# Designing a helical binder for GrpE

A phenylalanine lies on a helix of the target, GrpE from an unclassified Erysipelothrix, among hydrophobic neighbors and close to two arginines. A 66-residue minibinder lays two helices across this surface. All structures and outcomes here come from computation, not experiment.

Target: MLEIETLKNDYLKTFADTENLKKRLQREHEQTRKYRIQSFALSVLPVIDNLERALSQDTSDEAFREGVKMIYDRLMASLLAEGVEPIEALNQPFDPNIHQAMMMEEVEGVEPNTVVMELQKGYMLKDRILRASLVKVSQ

Starting binder: MSDADADERANRRENRKIMAKILSSVSEAQEDFREFSRSGNEESRRYESLLSRLFKKVFSVFLRLL

Co-folded model of the target and the binder:
Amino acid sequence: MLEIETLKNDYLKTFADTENLKKRLQREHEQTRKYRIQSFALSVLPVIDNLERALSQDTSDEAFREGVKMIYDRLMASLLAEGVEPIEALNQPFDPNIHQAMMMEEVEGVEPNTVVMELQKGYMLKDRILRASLVKVSQ
Amino acid sequence: MSDADADERANRRENRKIMAKILSSVSEAQEDFREFSRSGNEESRRYESLLSRLFKKVFSVFLRLL
């Protein structure tokens, strides 16, 4: 009787300890994965910025522009698959939570506090901000 | 040498500079990611492979400008 109850209590404690360890390991794995995805995306943002700069060039070399465009589109598709999406900025009301105003300018015909130019594209990872958009805002 | 030929050479030289800068930023991304990842798990290898393929594609465009 007493020995059986002791073994039962030992089993229940071991089971609970195992379940708690599993929950902790699962949480740690999820955090590591989230950090790695974020680290990868942040490392690639300068590449996207340079590709966008290249696409903005006024060039007569169609083969060059097409080559850069293909690289850009594939990279953006890969980031989208990981849950990385651009922040909508141009012609939106300025939102200090997702935009960073670098300049303000009075623009005729435009309501105050409106994003009139996107200087650097911002990005979200799912529902988190990776990088705020750098913008010019009307005043 | 004609003005059109000089303009074409200047444009190609500028495009080479642009691609070199892109190559540099890909190389920096590869280095930064390597420093943050010590694990050889499948996810890390997938990202490293993506960056390697990206480098090769950018380098291919760069070579066509030489």
């Amino acid at each position: 009787m007493l020995e059986i109850e002791t073994l039962k209590n030992d089993y229940l404690k071991t089971f609970a300890d195992t379940e708690n360890l599993k929950k902790r390991l699962q949480r740690e794995h999820e955090q590591t994965r989230k950090y790695r995805i974020q680290s990868f995306a942040l490392s690639v943002l300068p590449v996207i910025d340079n590709l966008e700069r290249a696409l903005s060039q006024d060039t007569s070399d169609e083969a060059f522009r097409e080559g850069v465009k293909m690289i850009y589109d594939r990279l953006m598709a890969s980031l989208l698959a990981e849950g990385v999406e651009p922040i909508e900025a141009l012609n939106q009301p300025f939102d200090p939570n997702i935009h960073q105003a670098m300049m303000m300018e009075e623009v005729e015909g435009v309501e105050p506090n409106t994003v009139v130019m996107e200087l650097q594209k911002g990005y979200m990872l799912k529902d988190r901000i990776l990088r705020a958009s750098l913008v010019k805002v009307s005043q | 040498m004609s003005d059109a030929d000089a303009d074409e050479r200047a444009n190609r030289r500028e495009n080479r500079k642009i691609m070199a800068k892109i190559l540099s930023s890909v190389s920096e991304a590869q280095e930064d990611f390597r420093e943050f990842s010590r694990s050889g798990n499948e996810e890390s290898r997938r990202y490293e492979s993506l960056l390697s393929r990206l480098f090769k594609k950018v380098f291919s465009v760069f070579l066509r400008l030489l």

Every mutation is in the binder. Each variant is made from, and compared with, the running best, initially the starting design.

## 1. D32V and E43Y

What happens with D32V and E43Y? Predicted binding is much weaker, and no reliable pose emerges. Binder Asp32 only grazes target Ser43, but binder Glu43 lies against target Arg33 and forms a salt bridge with Arg36. Tyrosine cannot supply that charge, a plausible cause.

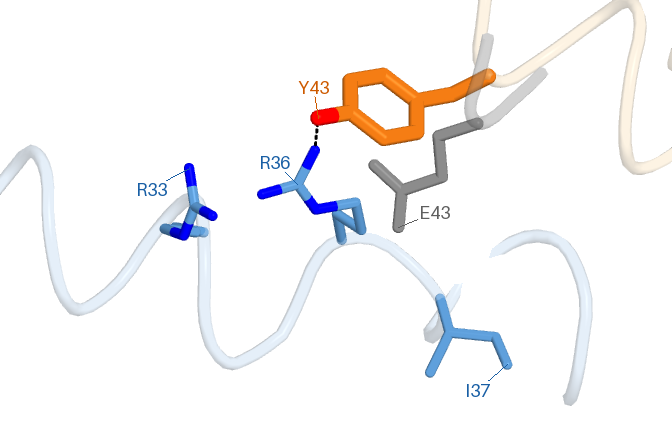
E43Y is shown with target Arg33, Arg36 and Ile37, the old side chain gray, the new orange and target residues blue. Only one of the repeated predictions is pictured each time, with dashes for its possible hydrogen bonds; the text goes by what most predictions agree on, which may be fewer bonds.

## 2. N15D and K57P

How do N15D and K57P fare? Predicted affinity is far lower, with the pose uncertain. Aspartate would bring charge beside target Phe64, which Asn15 touches. Proline may disrupt the second helix, where Lys57 meets target Ile71 and Arg74.

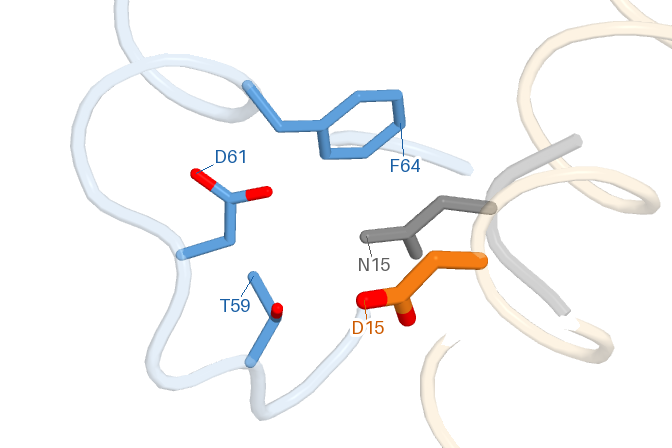
N15D, overlaid on the earlier pose, is shown with target Thr59, Asp61 and Phe64.

## 3. M19I and V61Y

What follows from M19I and V61Y? Predicted binding is much weaker. Both positions still touch target Phe64, and position 61 keeps Gly67, but binder Lys21 and Lys57 lose contact with target Asn50 and Arg74, respectively. The bulkier tyrosine or branched isoleucine may shift the helices.

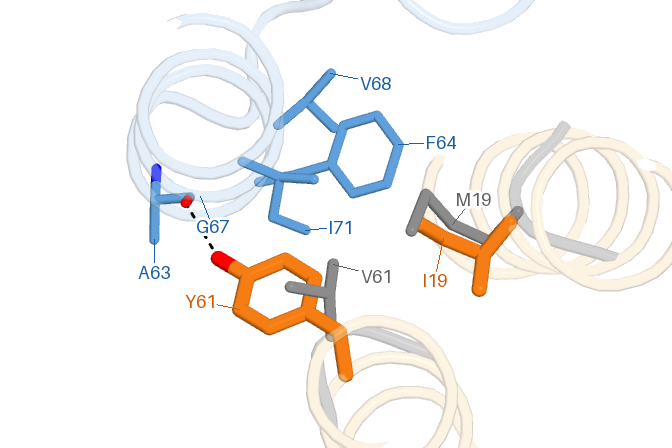
V61Y and M19I are shown with target Phe64, Gly67, Val68 and Ile71.

## 4. D32S and Y47A

What do D32S and Y47A do? They give far lower predicted affinity and no dependable pose. Binder Tyr47 spans target Arg36, Ile37 and Phe40 and hydrogen-bonds to Glu82. Alanine offers neither ring nor hydroxyl, probably a greater loss than the change at peripheral position 32.

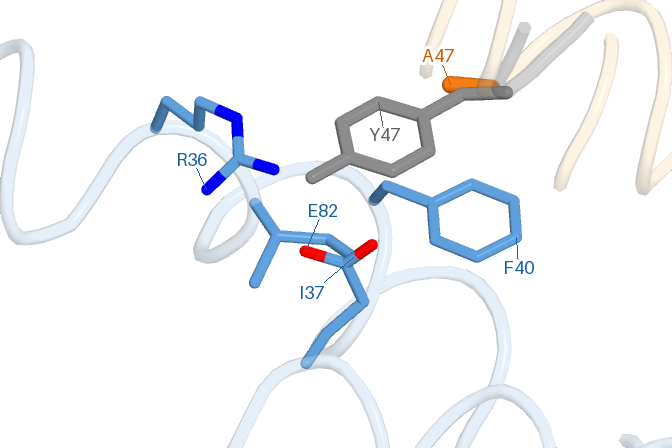
Y47A is shown with target Arg36, Ile37, Phe40 and Glu82.

## 5. E43D and L51E

What about E43D and L51E? Predicted binding is far weaker, and the binder cannot be placed reliably. Aspartate keeps the charge of Glu43 but may fall short of target Arg36. Glutamate replaces the hydrophobic Leu51 beside target Phe40, where burying charge would be costly.

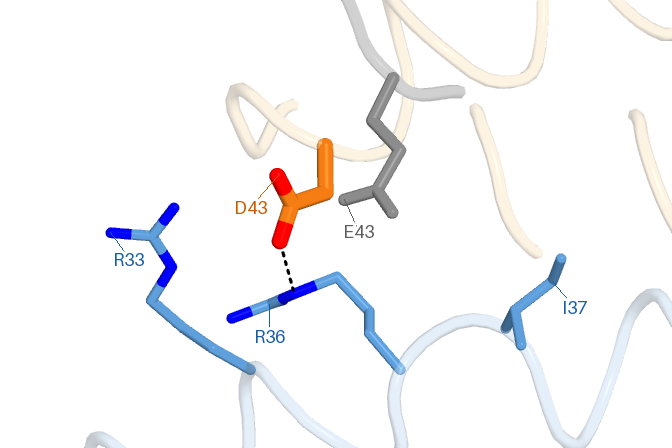
E43D is shown with target Arg33, Arg36 and Ile37.

## 6. D32T and Y47N

Where do D32T and Y47N lead? Predicted affinity is much lower, without a trustworthy pose. Asparagine can hydrogen-bond but is probably too short to replace tyrosine between target Phe40 and Glu82. The effect of threonine near target Ser43 cannot be separated out.

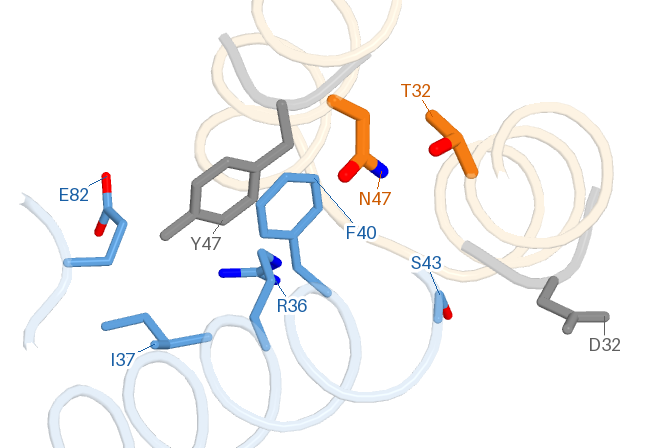
Y47N and D32T, overlaid on the earlier pose, are shown with target Phe40, Ser43 and Glu82.

## 7. N15Q and M19Q

How does the binder respond to N15Q and M19Q? Its predicted binding is much weaker and its pose unresolved. Both original residues touch target Phe64. Glutamine lengthens position 15 and makes position 19 polar, perhaps spoiling the cover over that ring.

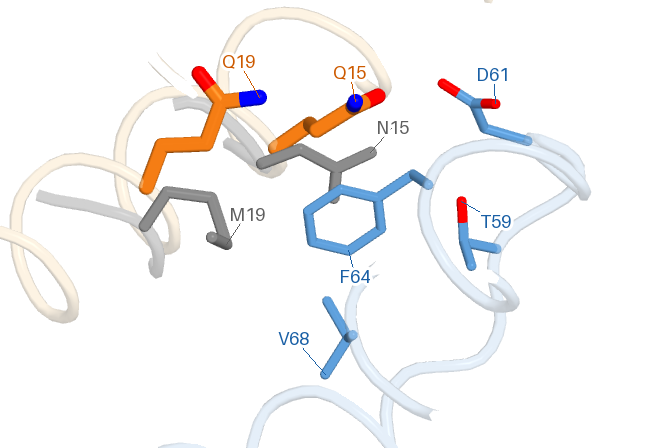
N15Q and M19Q, overlaid on the earlier pose, are shown with target Phe64 and Val68.

## 8. N15F and L51V

What results from N15F and L51V? Predicted affinity is far lower, again with no reliable placement. Phenylalanine may crowd the contact Asn15 makes with target Phe64, while valine, shorter than leucine and less suited to helices, may not reach target Phe40.

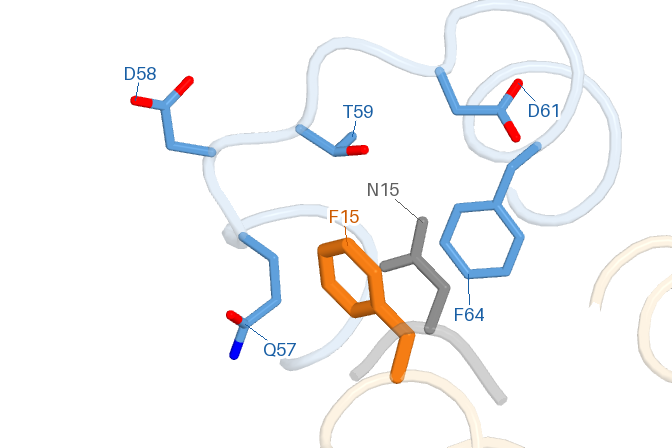
N15F is shown with target Gln57, Thr59, Asp61 and Phe64.

## 9. F33I and S44E

What is the effect of F33I and S44E? Predicted binding is weaker. Position 33 keeps target Phe40 but loses Arg36, and glutamate, despite its complementary charge, fails to replace the hydrogen bond from binder Ser44 to that arginine. Binder Lys57 also leaves target Arg74. The starting design remains the running best.

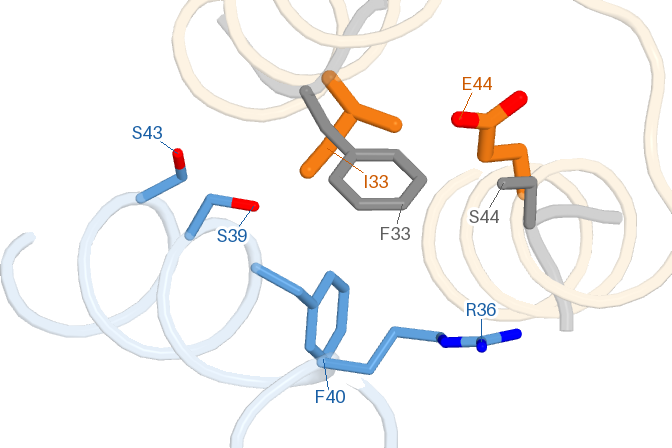
F33I and S44E are shown with target Arg36, Ser39, Phe40 and Ser43.

## 10. D32Q and F36Q

What happens with D32Q and F36Q? Predicted affinity is higher, making this the running best. Gln32, like aspartate, only brushes target Ser43, and Gln36 touches target Ser39 less than phenylalanine does. These contacts do not explain the gain, though glutamine generally suits exposed helix positions.

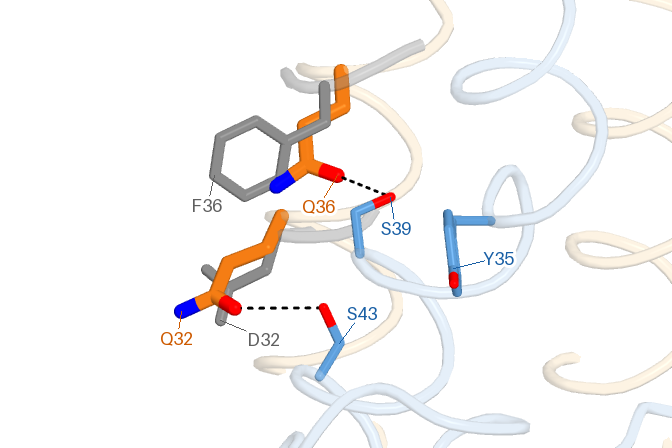
F36Q and D32Q are shown with target Tyr35, Ser39 and Ser43.

## 11. K21Y and R46L

How do K21Y and R46L fare? Predicted binding is weaker. Tyrosine removes a positive charge near target Arg53 but loses most of lysine's contact with Asn50. Leucine gives up the salt bridge from binder Arg46 to target Glu82. These losses probably outweigh any relief from repulsion.

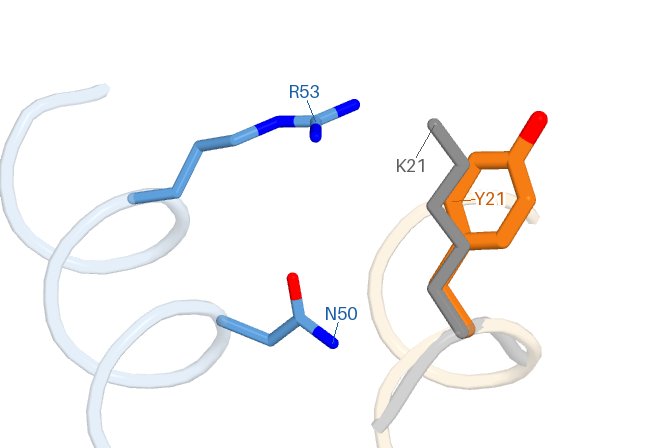
K21Y is shown with target Asn50 and Arg53.

## 12. N15D and Y47E

What follows from N15D and Y47E? Predicted affinity is much lower, and the pose is in doubt. Aspartate would again adjoin target Phe64. Glutamate removes the ring resting against target Ile37 and Phe40 and may repel Glu82.

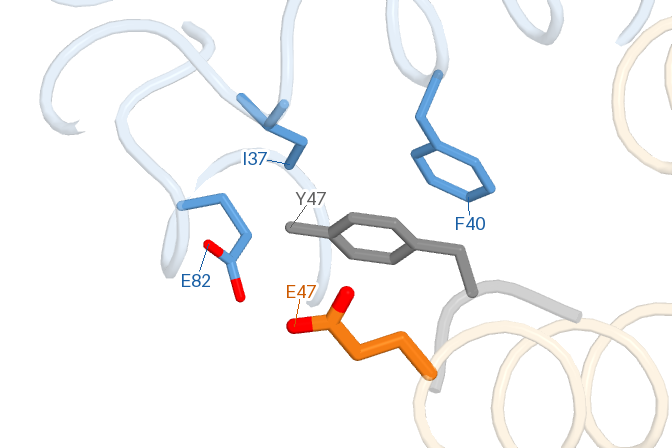
Y47E, overlaid on the earlier pose, is shown with target Ile37, Phe40 and Glu82.

## 13. I22M and F33Y

What do I22M and F33Y do? They make predicted binding far weaker. Methionine retains isoleucine's contacts with target Asn50 and Leu51, while tyrosine keeps Phe40 and adds Ser39. The contacts leave the drop unexplained; these positions may be sensitive to exact shape.

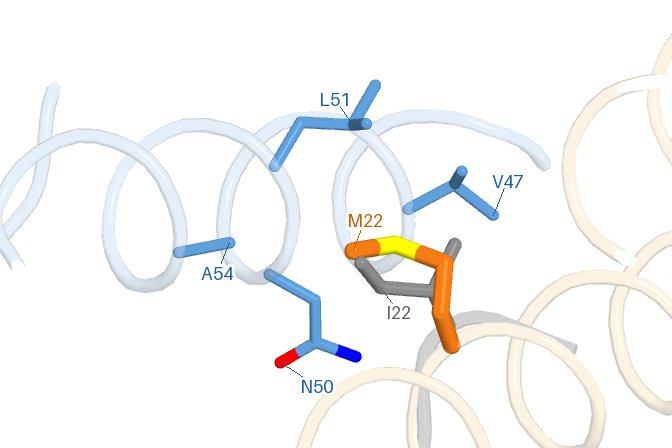
I22M is shown with target Val47, Asn50, Leu51 and Ala54.

## 14. E14R and Q36A

Where do E14R and Q36A lead? Predicted affinity is higher, and both carry forward into the running best. Position 14 trades a salt bridge with target Arg53 for a hydrogen bond to the backbone of Asp58, in a loop whose acidity may suit arginine. Ala36 still just skims target Ser39, while binder Phe33, Ser44 and Tyr47 regain contact with target Arg36. Either mutation could be responsible.

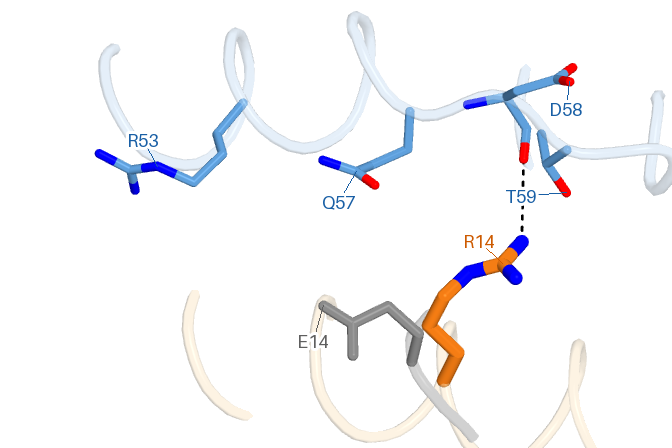
E14R is shown with target Arg53, Gln57, Asp58 and Thr59.

## 15. N15L and Q32R

What about N15L and Q32R? Predicted binding is weaker. Leucine keeps target Phe64 and adds Gln57, while arginine remains marginal at target Ser43. Binder Asn11, Arg14 and Ile18 gain loop contacts, but Lys21, Ala29 and Phe33 lose target Asn50, Val44 and Arg36, respectively. The first helix may be tipping toward the loop.

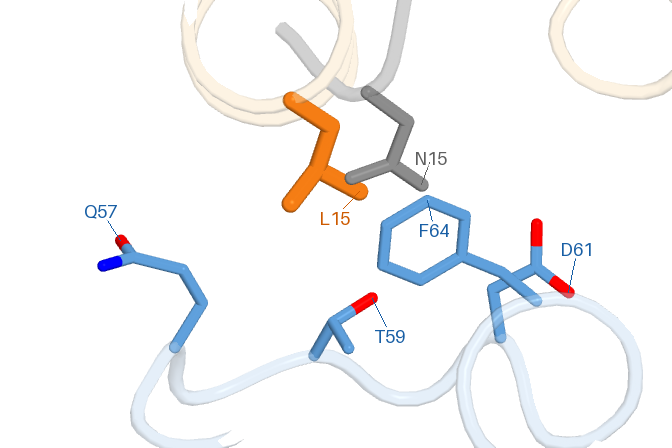
N15L is shown with target Gln57, Thr59, Asp61 and Phe64.

## 16. A29G and L51F

What results from A29G and L51F? Predicted affinity is about the same, so the running best stands. Glycine loses most of alanine's contact with target Ser43 and Val44, while phenylalanine keeps Phe40 and adds Ser43, perhaps compensating. The backbone of binder Phe33 gains a hydrogen bond to target Ser43, but Phe33, Ser44 and Tyr47 lose target Arg36.

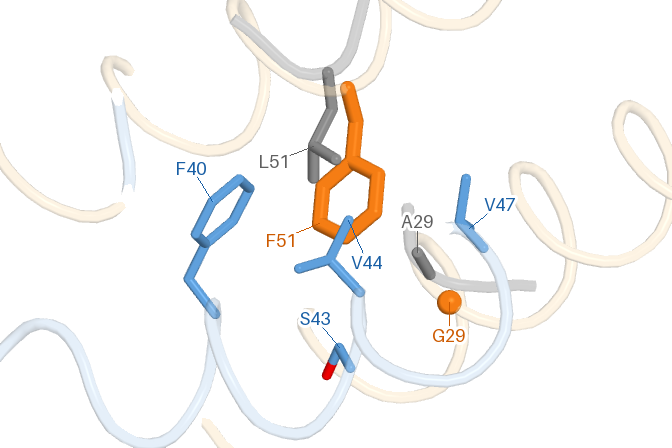
L51F and A29G are shown with target Phe40, Ser43, Val44 and Val47.

## What the target wants

The overall best is variant 14, carrying E14R, D32Q and F36A. Its interface is confidently modelled, and its predicted binding is much stronger than the starting design's.

Final binder: MSDADADERANRRRNRKIMAKILSSVSEAQEQFREASRSGNEESRRYESLLSRLFKKVFSVFLRLL

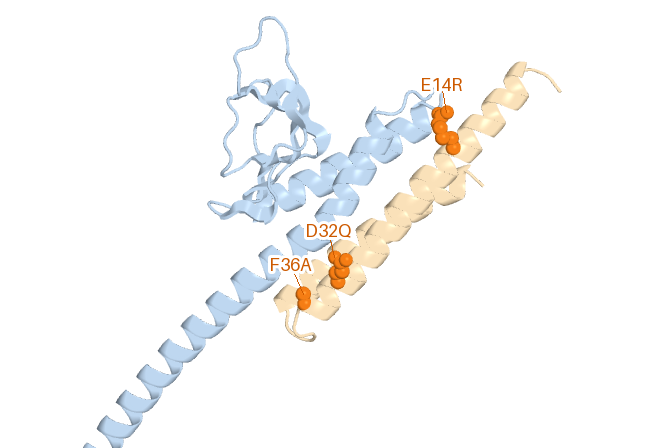
The final complex shows the target in pale blue, the binder in pale orange and side chains changed from the start as orange spheres.

Because mutations come in pairs, single-position preferences are inferences. The predictions favor hydrophobic cover for both target phenylalanines: binder Phe33, Tyr47, Leu50 and leucine (or possibly phenylalanine) at 51 around Phe40, and Met19, Val61 and Leu65 around Phe64, with Asn15 alongside. Between them, binder Ile22, Val26, Leu54 and Val58 meet target Leu51, Val47, Leu75 and Ile71, respectively.

At the edges, the predictions favor binder Glu43 and Ser44 facing target Arg36, Arg46 and the Tyr47 hydroxyl facing target Glu82, and Arg14 reaching the target loop. Peripheral binder positions 32 and 36 do well with glutamine and alanine. The modelled results argue against removing the ring at 47, replacing Asn15, putting charge against either target phenylalanine, or placing proline within a helix.